The binder covers a patch of mixed character on its target: a helical stretch with an exposed tryptophan and isoleucine among acidic and polar neighbors, bordered by loops and by a second area carrying both acidic and basic side chains. The target is a bacterial PPM-type phosphatase domain-containing protein, and the binder is a nanobody. PPM phosphatases are metal-dependent enzymes that remove phosphate groups from proteins.

All structures and binding outcomes here are computed estimates, and only experiments could confirm them. Residues are numbered sequentially along each chain as shown.

Target sequence: MRAEHILEKGSGRINEDALVMEGSLFGVFDGATSLDKALFDGCKTGGKIASSTACDVFKKNGASLEILAGKANEKIWETMISHGVNLSERQNLWSTSAAVAKVDGRVLEWVQAGDACIILVHGDGSHRVLGEKPDHDFETLSLWKQMAQTSPVTIGQALAHQIAKTRQQMNRTYGVLNGERAAENFILSGVEPLEEVAHILLFTDGLQLPTPDPEPLKRFDDLVNNYLRLGLHGLRDRIRAIEDKDPMCRQYPRFKCHDDIAAIAVTL

Starting nanobody sequence: QVQLQESGGGLVQPGGSLRLSCAASGSTISDYYMGWYRQPPGKQREWVATINAEGKTRYADSVKGRFAISRDNAKNTVYLQMNDLKPEDTAVYYCNAQYRFEGSWGQGTQVTVSS

Modelled complex:
Amino acid sequence: MRAEHILEKGSGRINEDALVMEGSLFGVFDGATSLDKALFDGCKTGGKIASSTACDVFKKNGASLEILAGKANEKIWETMISHGVNLSERQNLWSTSAAVAKVDGRVLEWVQAGDACIILVHGDGSHRVLGEKPDHDFETLSLWKQMAQTSPVTIGQALAHQIAKTRQQMNRTYGVLNGERAAENFILSGVEPLEEVAHILLFTDGLQLPTPDPEPLKRFDDLVNNYLRLGLHGLRDRIRAIEDKDPMCRQYPRFKCHDDIAAIAVTL
Amino acid sequence: QVQLQESGGGLVQPGGSLRLSCAASGSTISDYYMGWYRQPPGKQREWVATINAEGKTRYADSVKGRFAISRDNAKNTVYLQMNDLKPEDTAVYYCNAQYRFEGSWGQGTQVTVSS
């Protein structure tokens, strides 16, 4: 069993993604900063604290991954309280997505919250997406697609209201680990046989290939094909090359030129 | 469900002191994270202080050194001792209780610092 990884900052000031690789435990976490953009402990964003907190809970291990996801969510809740975050104002909540897998001989235990992804790639090149769910950013990116060619400002400036509206749906129509009890209803988990699995991919949404047309359900055929052809780092290089040619996100709707990346590829 | 009632607010001159109380009922608060928040006139509610179940405290920078949060679990009550009060401390002060993802607010008590 071999593993390779990417953990790299995008266009923002800090990398809010986190990653764990310890023995047979693999996890990626995508922190999201509160809309009020408050800083804590000097210079850390809430998103950074959330992703790091979740990562640390899983790193300690000692329970099923589903139990650890609940503990991570509770630890984020505790940490927000101790930093004076007003939990009644949902726009101020810190959040992270998570995708975590544990290989135990011939089986994979997994857990997922939010839009971090786990893909099983079979020996014949086919794949299966674990925890498949609708893209909660579909509406926002569709609106940007309609207006981007003529917009004098960034998506964040043009669609601030829509972005805030989508954030209000946390743990109502889509899941994140943000210290709310309702997050427990959006934690997905399972156990998978590995008999025909050649690769396990875990990644945050920065590893997704930019597409010109938003879709309600993300497709990974091109991602998997590029991974098999080029390897993990070759896939990353292709993503960055596409992004560099579209720095204002007009041709390929997305929220910033380069997103943070946390990715793990396990070869069985 | 815990119920919270603040008391001890009032009018005080700059440099004066005031002690707020938050009496809890319906549940014991020994395992709760307790806190004080305030809402100045025309402004959003802002954090003042937090005390956890073990007694560890944290304070907003604007009140550090002047305010002290404490708890008396035997009386099911939390206190905010406010010293060296300034006109900018004028606000409605709210008690907050947090336990296992659930929170409760009191109705608030007015503090006015004016000469």

In the starting model, binder Tyr33 in CDR1 rests against target Trp77, Glu78 and Ile81. Framework Trp47 meets target Gly84, and the side chain of CDR2 Arg58 hydrogen-bonds to the backbone of target Ser82. In CDR3, Gln98 touches target Ile81, the backbone of Arg100 hydrogen-bonds to target Arg181, and Phe101 sits among target Asn73, Glu74, Trp77, Gly179, Glu180 and Arg181. This design is the first parent.

### Trial 1: F101Y

The replacement puts a tyrosine at CDR3 position 101, adding a hydroxyl to the ring. It scores below the parent, which stays. Phe101 fills a broad contact with the target, from Asn73 to Arg181, whereas the model finds no dependable placement for the tyrosine variant. The ring itself is retained, so the added polar group may be the difficulty, but the contacts do not show why.

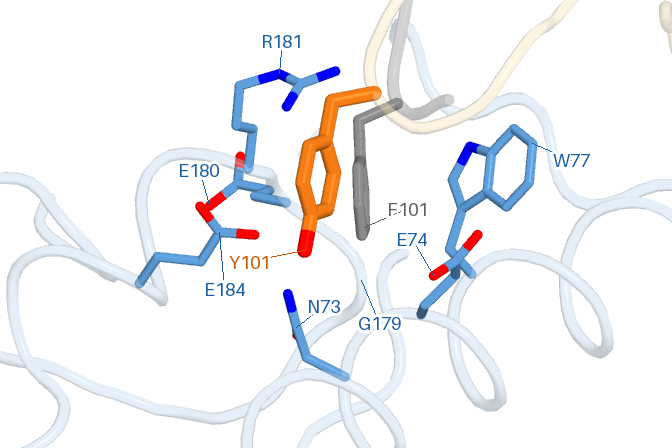
Close-up of F101Y laid onto the earlier pose, with the old side chain gray, the new one orange and target residues, including Asn73, Trp77 and Arg181, blue. Dashes in these pictures mark polar contacts in a single prediction; some don't hold up in repeat predictions, and the text doesn't count them.

### Trial 2: T50S and F101I

Two replacements arrive together: T50S in CDR2 and F101I in CDR3. The pair scores far below the parent and is set aside. Before the change, Thr50 only grazes target Ile81, while Phe101 has its wide contact around target Trp77. Afterwards neither residue has a trustworthy position. Isoleucine is greasy but not aromatic, which may matter beside a tryptophan; still, the trial cannot separate the two changes.

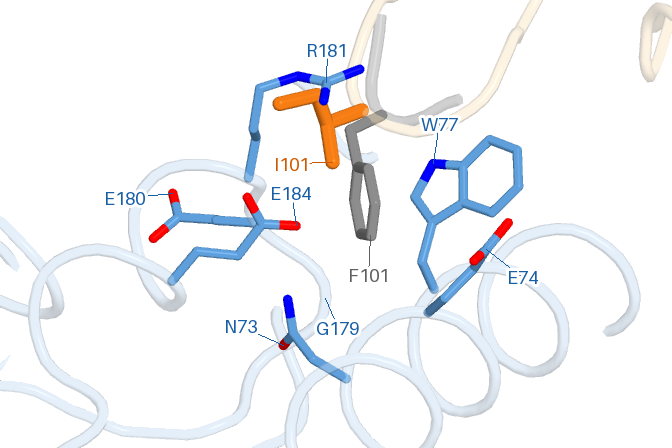
Close-up of F101I laid onto the earlier pose, with target residues including Glu74, Trp77 and Arg181.

### Trial 3: N52T

Here a CDR2 asparagine becomes threonine. The replacement is computed to be favorable, scoring above the parent, and the design with Thr52 becomes the new parent. Residue 52 has no lasting contact with the target before or after. The visible gain is next door, where binder Thr50 now rests against target Ser82. Any benefit is therefore probably indirect, and the contacts do not establish how it arises.

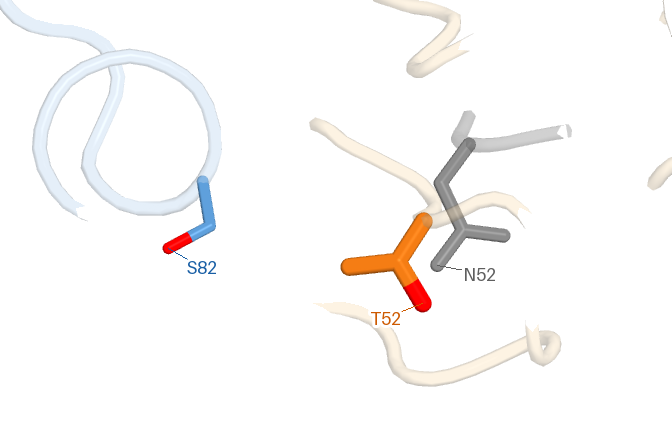
Close-up of N52T, with target Ser82.

### Trial 4: Q98G

This replacement removes the whole side chain of CDR3 Gln98. The result scores far below the parent, which is kept. Gln98 lies against target Trp77 and Ile81; with glycine, no reliable binding arrangement emerges. Glycine has no side chain to cover those two hydrophobic residues, a likely part of the loss.

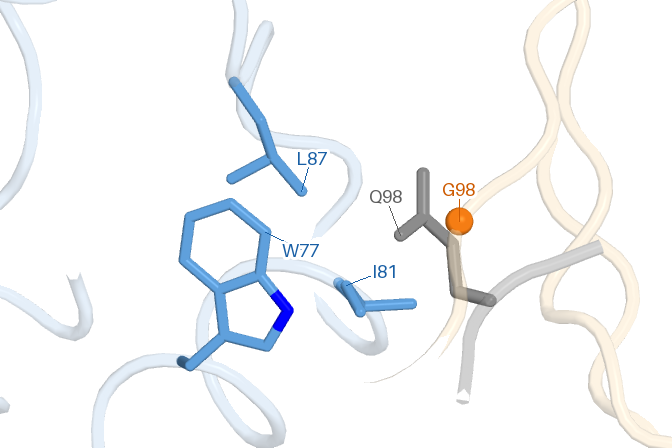
Close-up of Q98G, with target Trp77, Ile81 and Leu87.

### Trial 5: R100Y

At CDR3 position 100, a charged arginine gives way to an aromatic tyrosine. The variant scores below the parent and is not carried forward. Arg100 forms a salt bridge with target Glu74, and its backbone hydrogen-bonds to target Arg181. With tyrosine, the nanobody is modelled elsewhere: Tyr100 touches target Gly12, Arg13 and Thr33, its side chain hydrogen-bonds to the backbone of Arg13, and its own backbone pairs with that of Ser11. Tyrosine cannot replace the positive charge facing Glu74, which may be why the original site is lost.

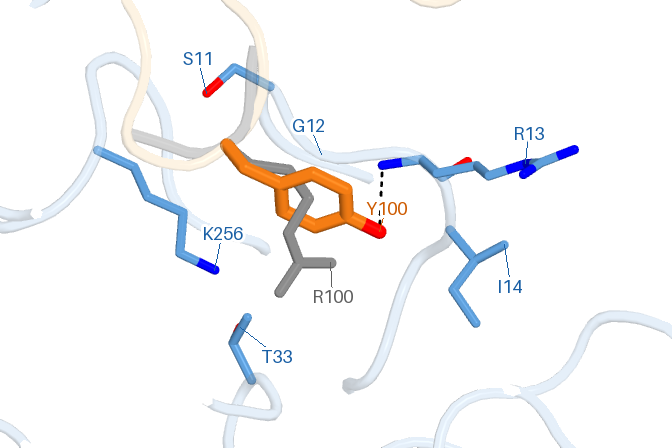
Close-up of R100Y, the old binder laid onto the new pose, with target residues including Ser11, Arg13 and Thr33.

### Trial 6: T52S

The replacement trims the threonine at CDR2 position 52 to serine. It scores level with the parent, so the parent remains unchanged. Neither side chain makes a lasting contact with the target. Both are small and carry a hydroxyl, which fits the lack of a clear difference.

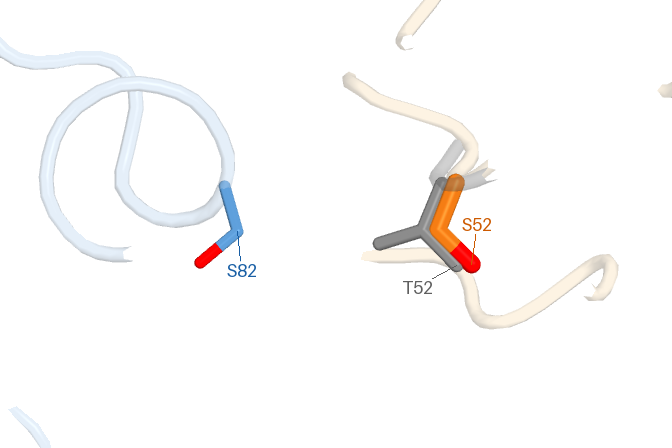
Close-up of T52S, with target Ser82.

### Trial 7: F101E

An acidic glutamate takes the place of the CDR3 phenylalanine. This is computed to be strongly unfavorable, far below the parent, and it is dropped. Phe101 sits against target Glu74, Trp77, Gly179, Glu180 and Arg181; the glutamate variant has no settled pose. Although Arg181 is nearby, a negative charge would also face Glu74 and Glu180, so repulsion is a reasonable inference.

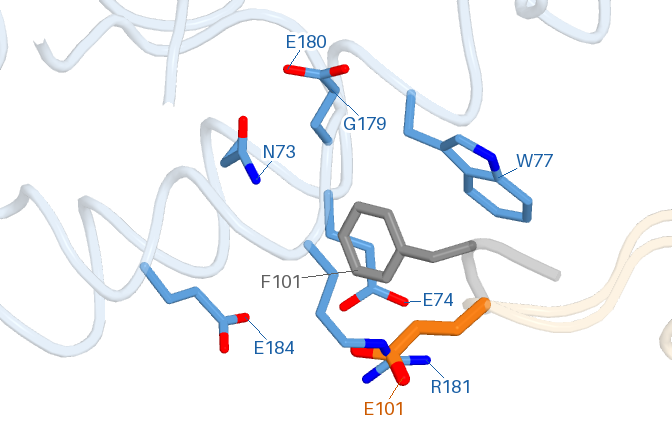
Close-up of F101E laid onto the earlier pose, with target residues including Glu74, Trp77 and Glu180.

### Trial 8: T50V and R58Y

Both replacements fall in CDR2: T50V and R58Y. Together they score far below the parent, which stays in place. The Thr50 side chain hydrogen-bonds to the backbone of target Ile81 and touches Ser82. Arg58 forms a salt bridge with target Asp41, hydrogen-bonds to His83 and lies against Ser82. The model holds neither new residue in a convincing position. Valine cannot make the hydrogen bond, and tyrosine lacks arginine's positive charge; either loss could contribute, and the trial does not divide the blame.

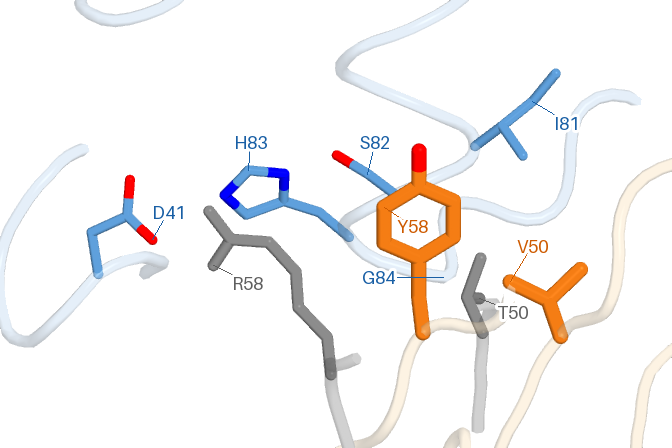
Close-up of R58Y and T50V, with target Asp41, Ile81, Ser82, His83 and Gly84.

### Trial 9: Y99F and F101D

Two CDR3 replacements are combined, Y99F and F101D. The variant scores below the parent and is left behind. In the parent, Tyr99 has only a light touch on target Trp77, while Phe101 makes the larger contact around it. The new pose lies elsewhere, with Phe99 against target Arg13 and the Asp101 side chain hydrogen-bonded to the backbone of Gly156. Aspartate offers no aromatic surface for Trp77, a plausible cost, though the share due to each change remains unknown.

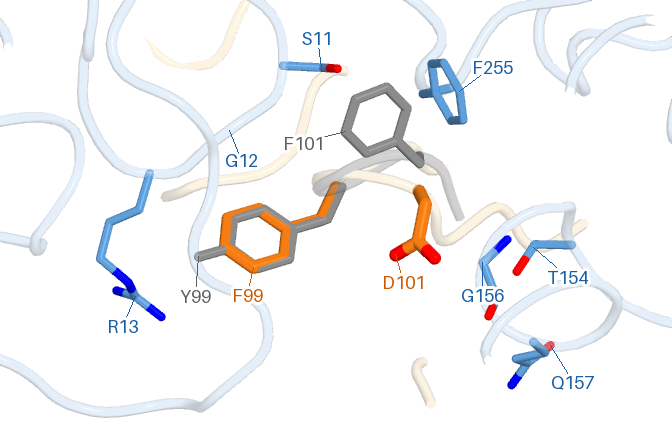
Close-up of F101D and Y99F, the old binder laid onto the new pose, with target residues including Arg13, Gly156 and Phe255.

### Trial 10: Y33W

In CDR1, tyrosine 33 is enlarged to tryptophan. The replacement is computed to be unfavorable, below the parent, and is not kept. Tyr33 rests against target Glu78 and Ile81. Trp33 instead appears at a different site, touching target Gly10, Ser11, Arg240 and His258, with its side chain hydrogen-bonded to the Gly10 backbone. The bulkier ring system may not fit the original spot.

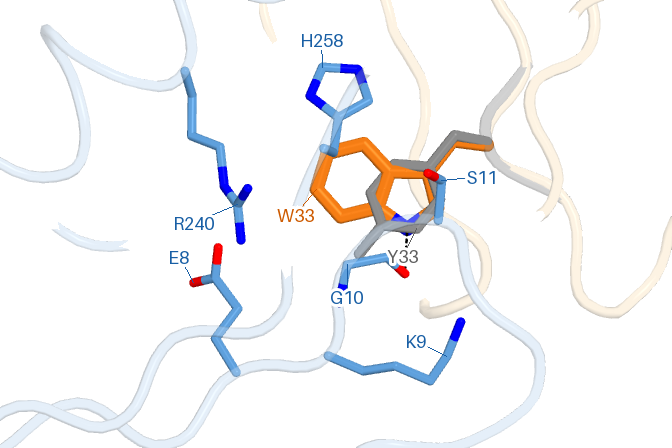
Close-up of Y33W, the old binder laid onto the new pose, with target residues including Gly10, Arg240 and His258.

### Trial 11: Y33F

The same CDR1 position now receives phenylalanine, which is tyrosine without its hydroxyl. This variant scores above the parent and becomes the new parent, carrying Phe33 alongside Thr52. Contact with target Glu78 and Ile81 is preserved. The tyrosine hydroxyl shows no hydrogen bond to the target, so removing it may spare a polar group from being buried without a partner.

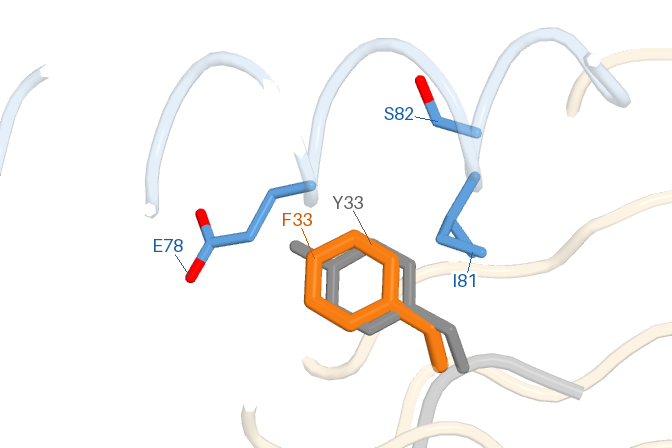
Close-up of Y33F, with target Glu78, Ile81 and Ser82.

### Trial 12: R100L

Leucine replaces arginine at CDR3 position 100. The outcome is far below the parent, which is retained. The salt bridge to target Glu74 and the backbone hydrogen bond to Arg181 both disappear. In the shifted pose, Leu100 has only slight contact with target Arg13, Thr33, Lys37, Phe255 and Lys256. As with tyrosine here, the missing positive charge is a sensible explanation.

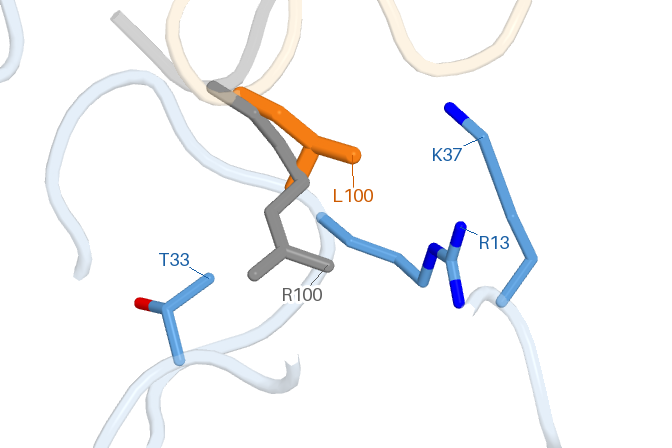
Close-up of R100L, the old binder laid onto the new pose, with target Arg13, Thr33 and Lys37.

### Trial 13: Y99W

A larger aromatic residue, tryptophan, replaces CDR3 Tyr99. It scores far below the parent and goes no further. Tyr99 makes only marginal contact with target Trp77, and the tryptophan variant yields no dependable pose. Extra bulk may disturb the loop, but so small a starting contact does not explain so large a drop.

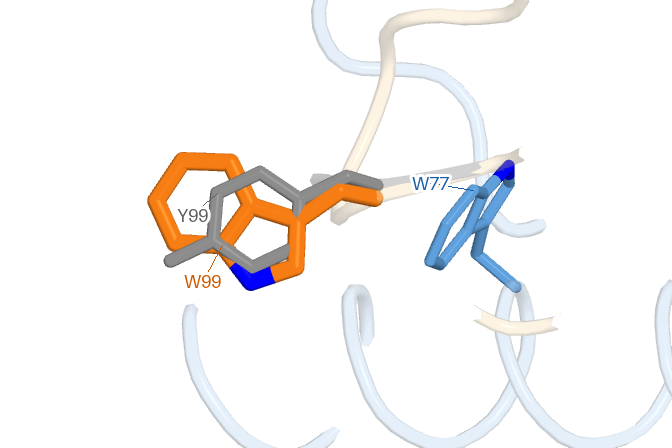
Close-up of Y99W laid onto the earlier pose, with target Trp77.

### Trial 14: F101L

The CDR3 phenylalanine is exchanged for leucine, which is hydrophobic but not aromatic. The variant scores far below the parent, and the parent stands. Phe101's contacts with target Glu74, Trp77, Gly179, Glu180 and Arg181 give way to an uncertain placement. This suggests that greasiness alone is insufficient and that the flat ring matters.

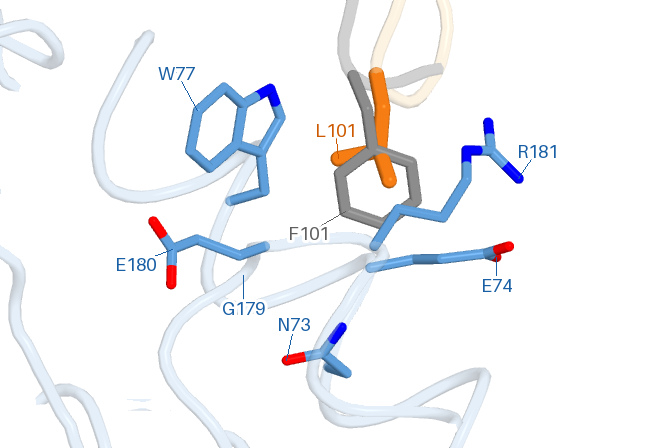
Close-up of F101L, with target residues including Glu74, Trp77 and Arg181.

### Trial 15: E102R

This replacement reverses the charge at CDR3 position 102. It is computed to be strongly unfavorable, far below the parent, and is discarded. Glu102 forms a salt bridge with target Arg181; Arg102 has just a faint contact with target Trp77. A positive side chain would be repelled by Arg181 rather than attracted to it.

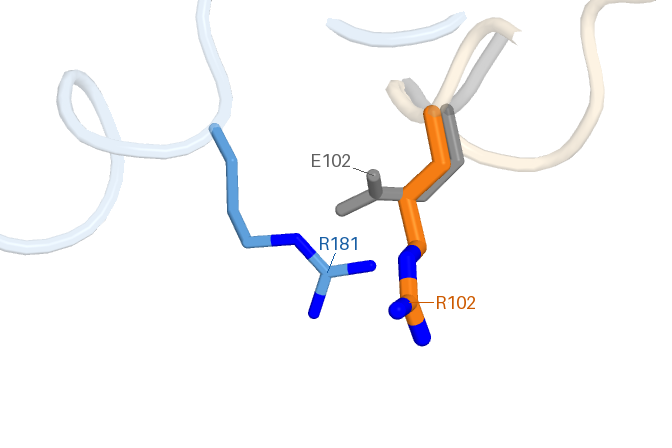
Close-up of E102R, with target Arg181.

### Trial 16: A53P and F101Y

A53P in CDR2 is paired with F101Y in CDR3. The combination scores above the parent and becomes the new parent. Residue 53 has no lasting target contact as alanine or proline. Tyr101 keeps the contacts that Phe101 has with target Glu74, Trp77, Gly179, Glu180 and Arg181, while its side chain adds hydrogen bonds to Asn73 and to the backbone of Glu74. Binder Phe33 also gains contact with Trp77. The new hydrogen bonds may help, but F101Y alone scored below an earlier parent, so neither change can claim the gain.

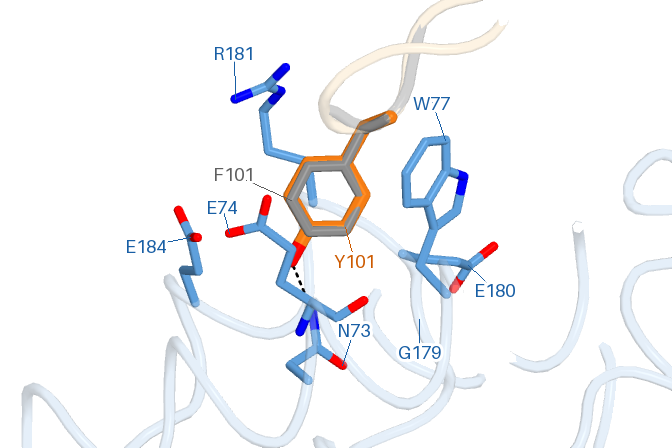
Close-up of F101Y, with target residues including Asn73, Glu74, Trp77 and Arg181.

### The overall best

The last parent is the overall best. It carries Y33F, N52T, A53P and F101Y, and it scores far above the starting design, with a confidently predicted interface.

Final nanobody sequence: QVQLQESGGGLVQPGGSLRLSCAASGSTISDYFMGWYRQPPGKQREWVATITPEGKTRYADSVKGRFAISRDNAKNTVYLQMNDLKPEDTAVYYCNAQYRYEGSWGQGTQVTVSS

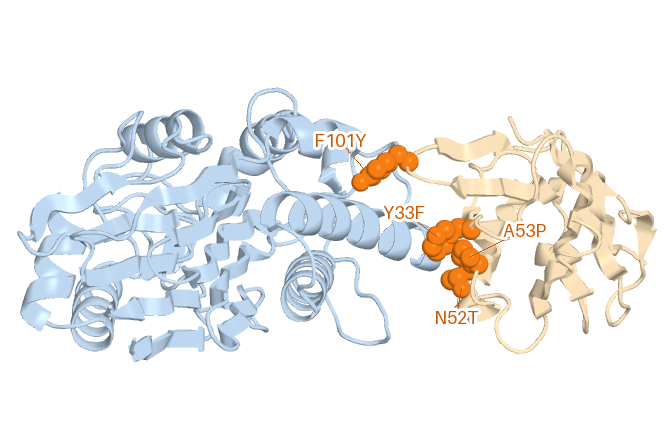
The whole final complex, target pale blue and binder pale orange, with the side chains that differ from the start as orange spheres.

### What this target wants from a binder

The predictions favor an aromatic residue at binder position 101, beside target Trp77. Leucine and glutamate each fail there alone, while isoleucine and aspartate fail in pairs. Tyrosine's success is tied to a background that includes Pro53. At position 33, phenylalanine is favored over tyrosine, and tryptophan appears too large.

Charge needs matching around this core. Position 100 favors arginine, facing target Glu74, and position 102 favors glutamate, facing Arg181; uncharged residues at 100 and a reversed charge at 102 are best avoided. Gln98 should keep a side chain that covers Trp77 and Ile81, since glycine fails.

In CDR2, Thr50 and Arg58 make fitting polar and charged contacts with Ile81, Asp41 and His83, but they were altered only in pairs, so their separate worth is unsettled. Position 52 accepts threonine or serine without touching the target. Tryptophan at position 99 is disfavored, while phenylalanine there remains untested on its own.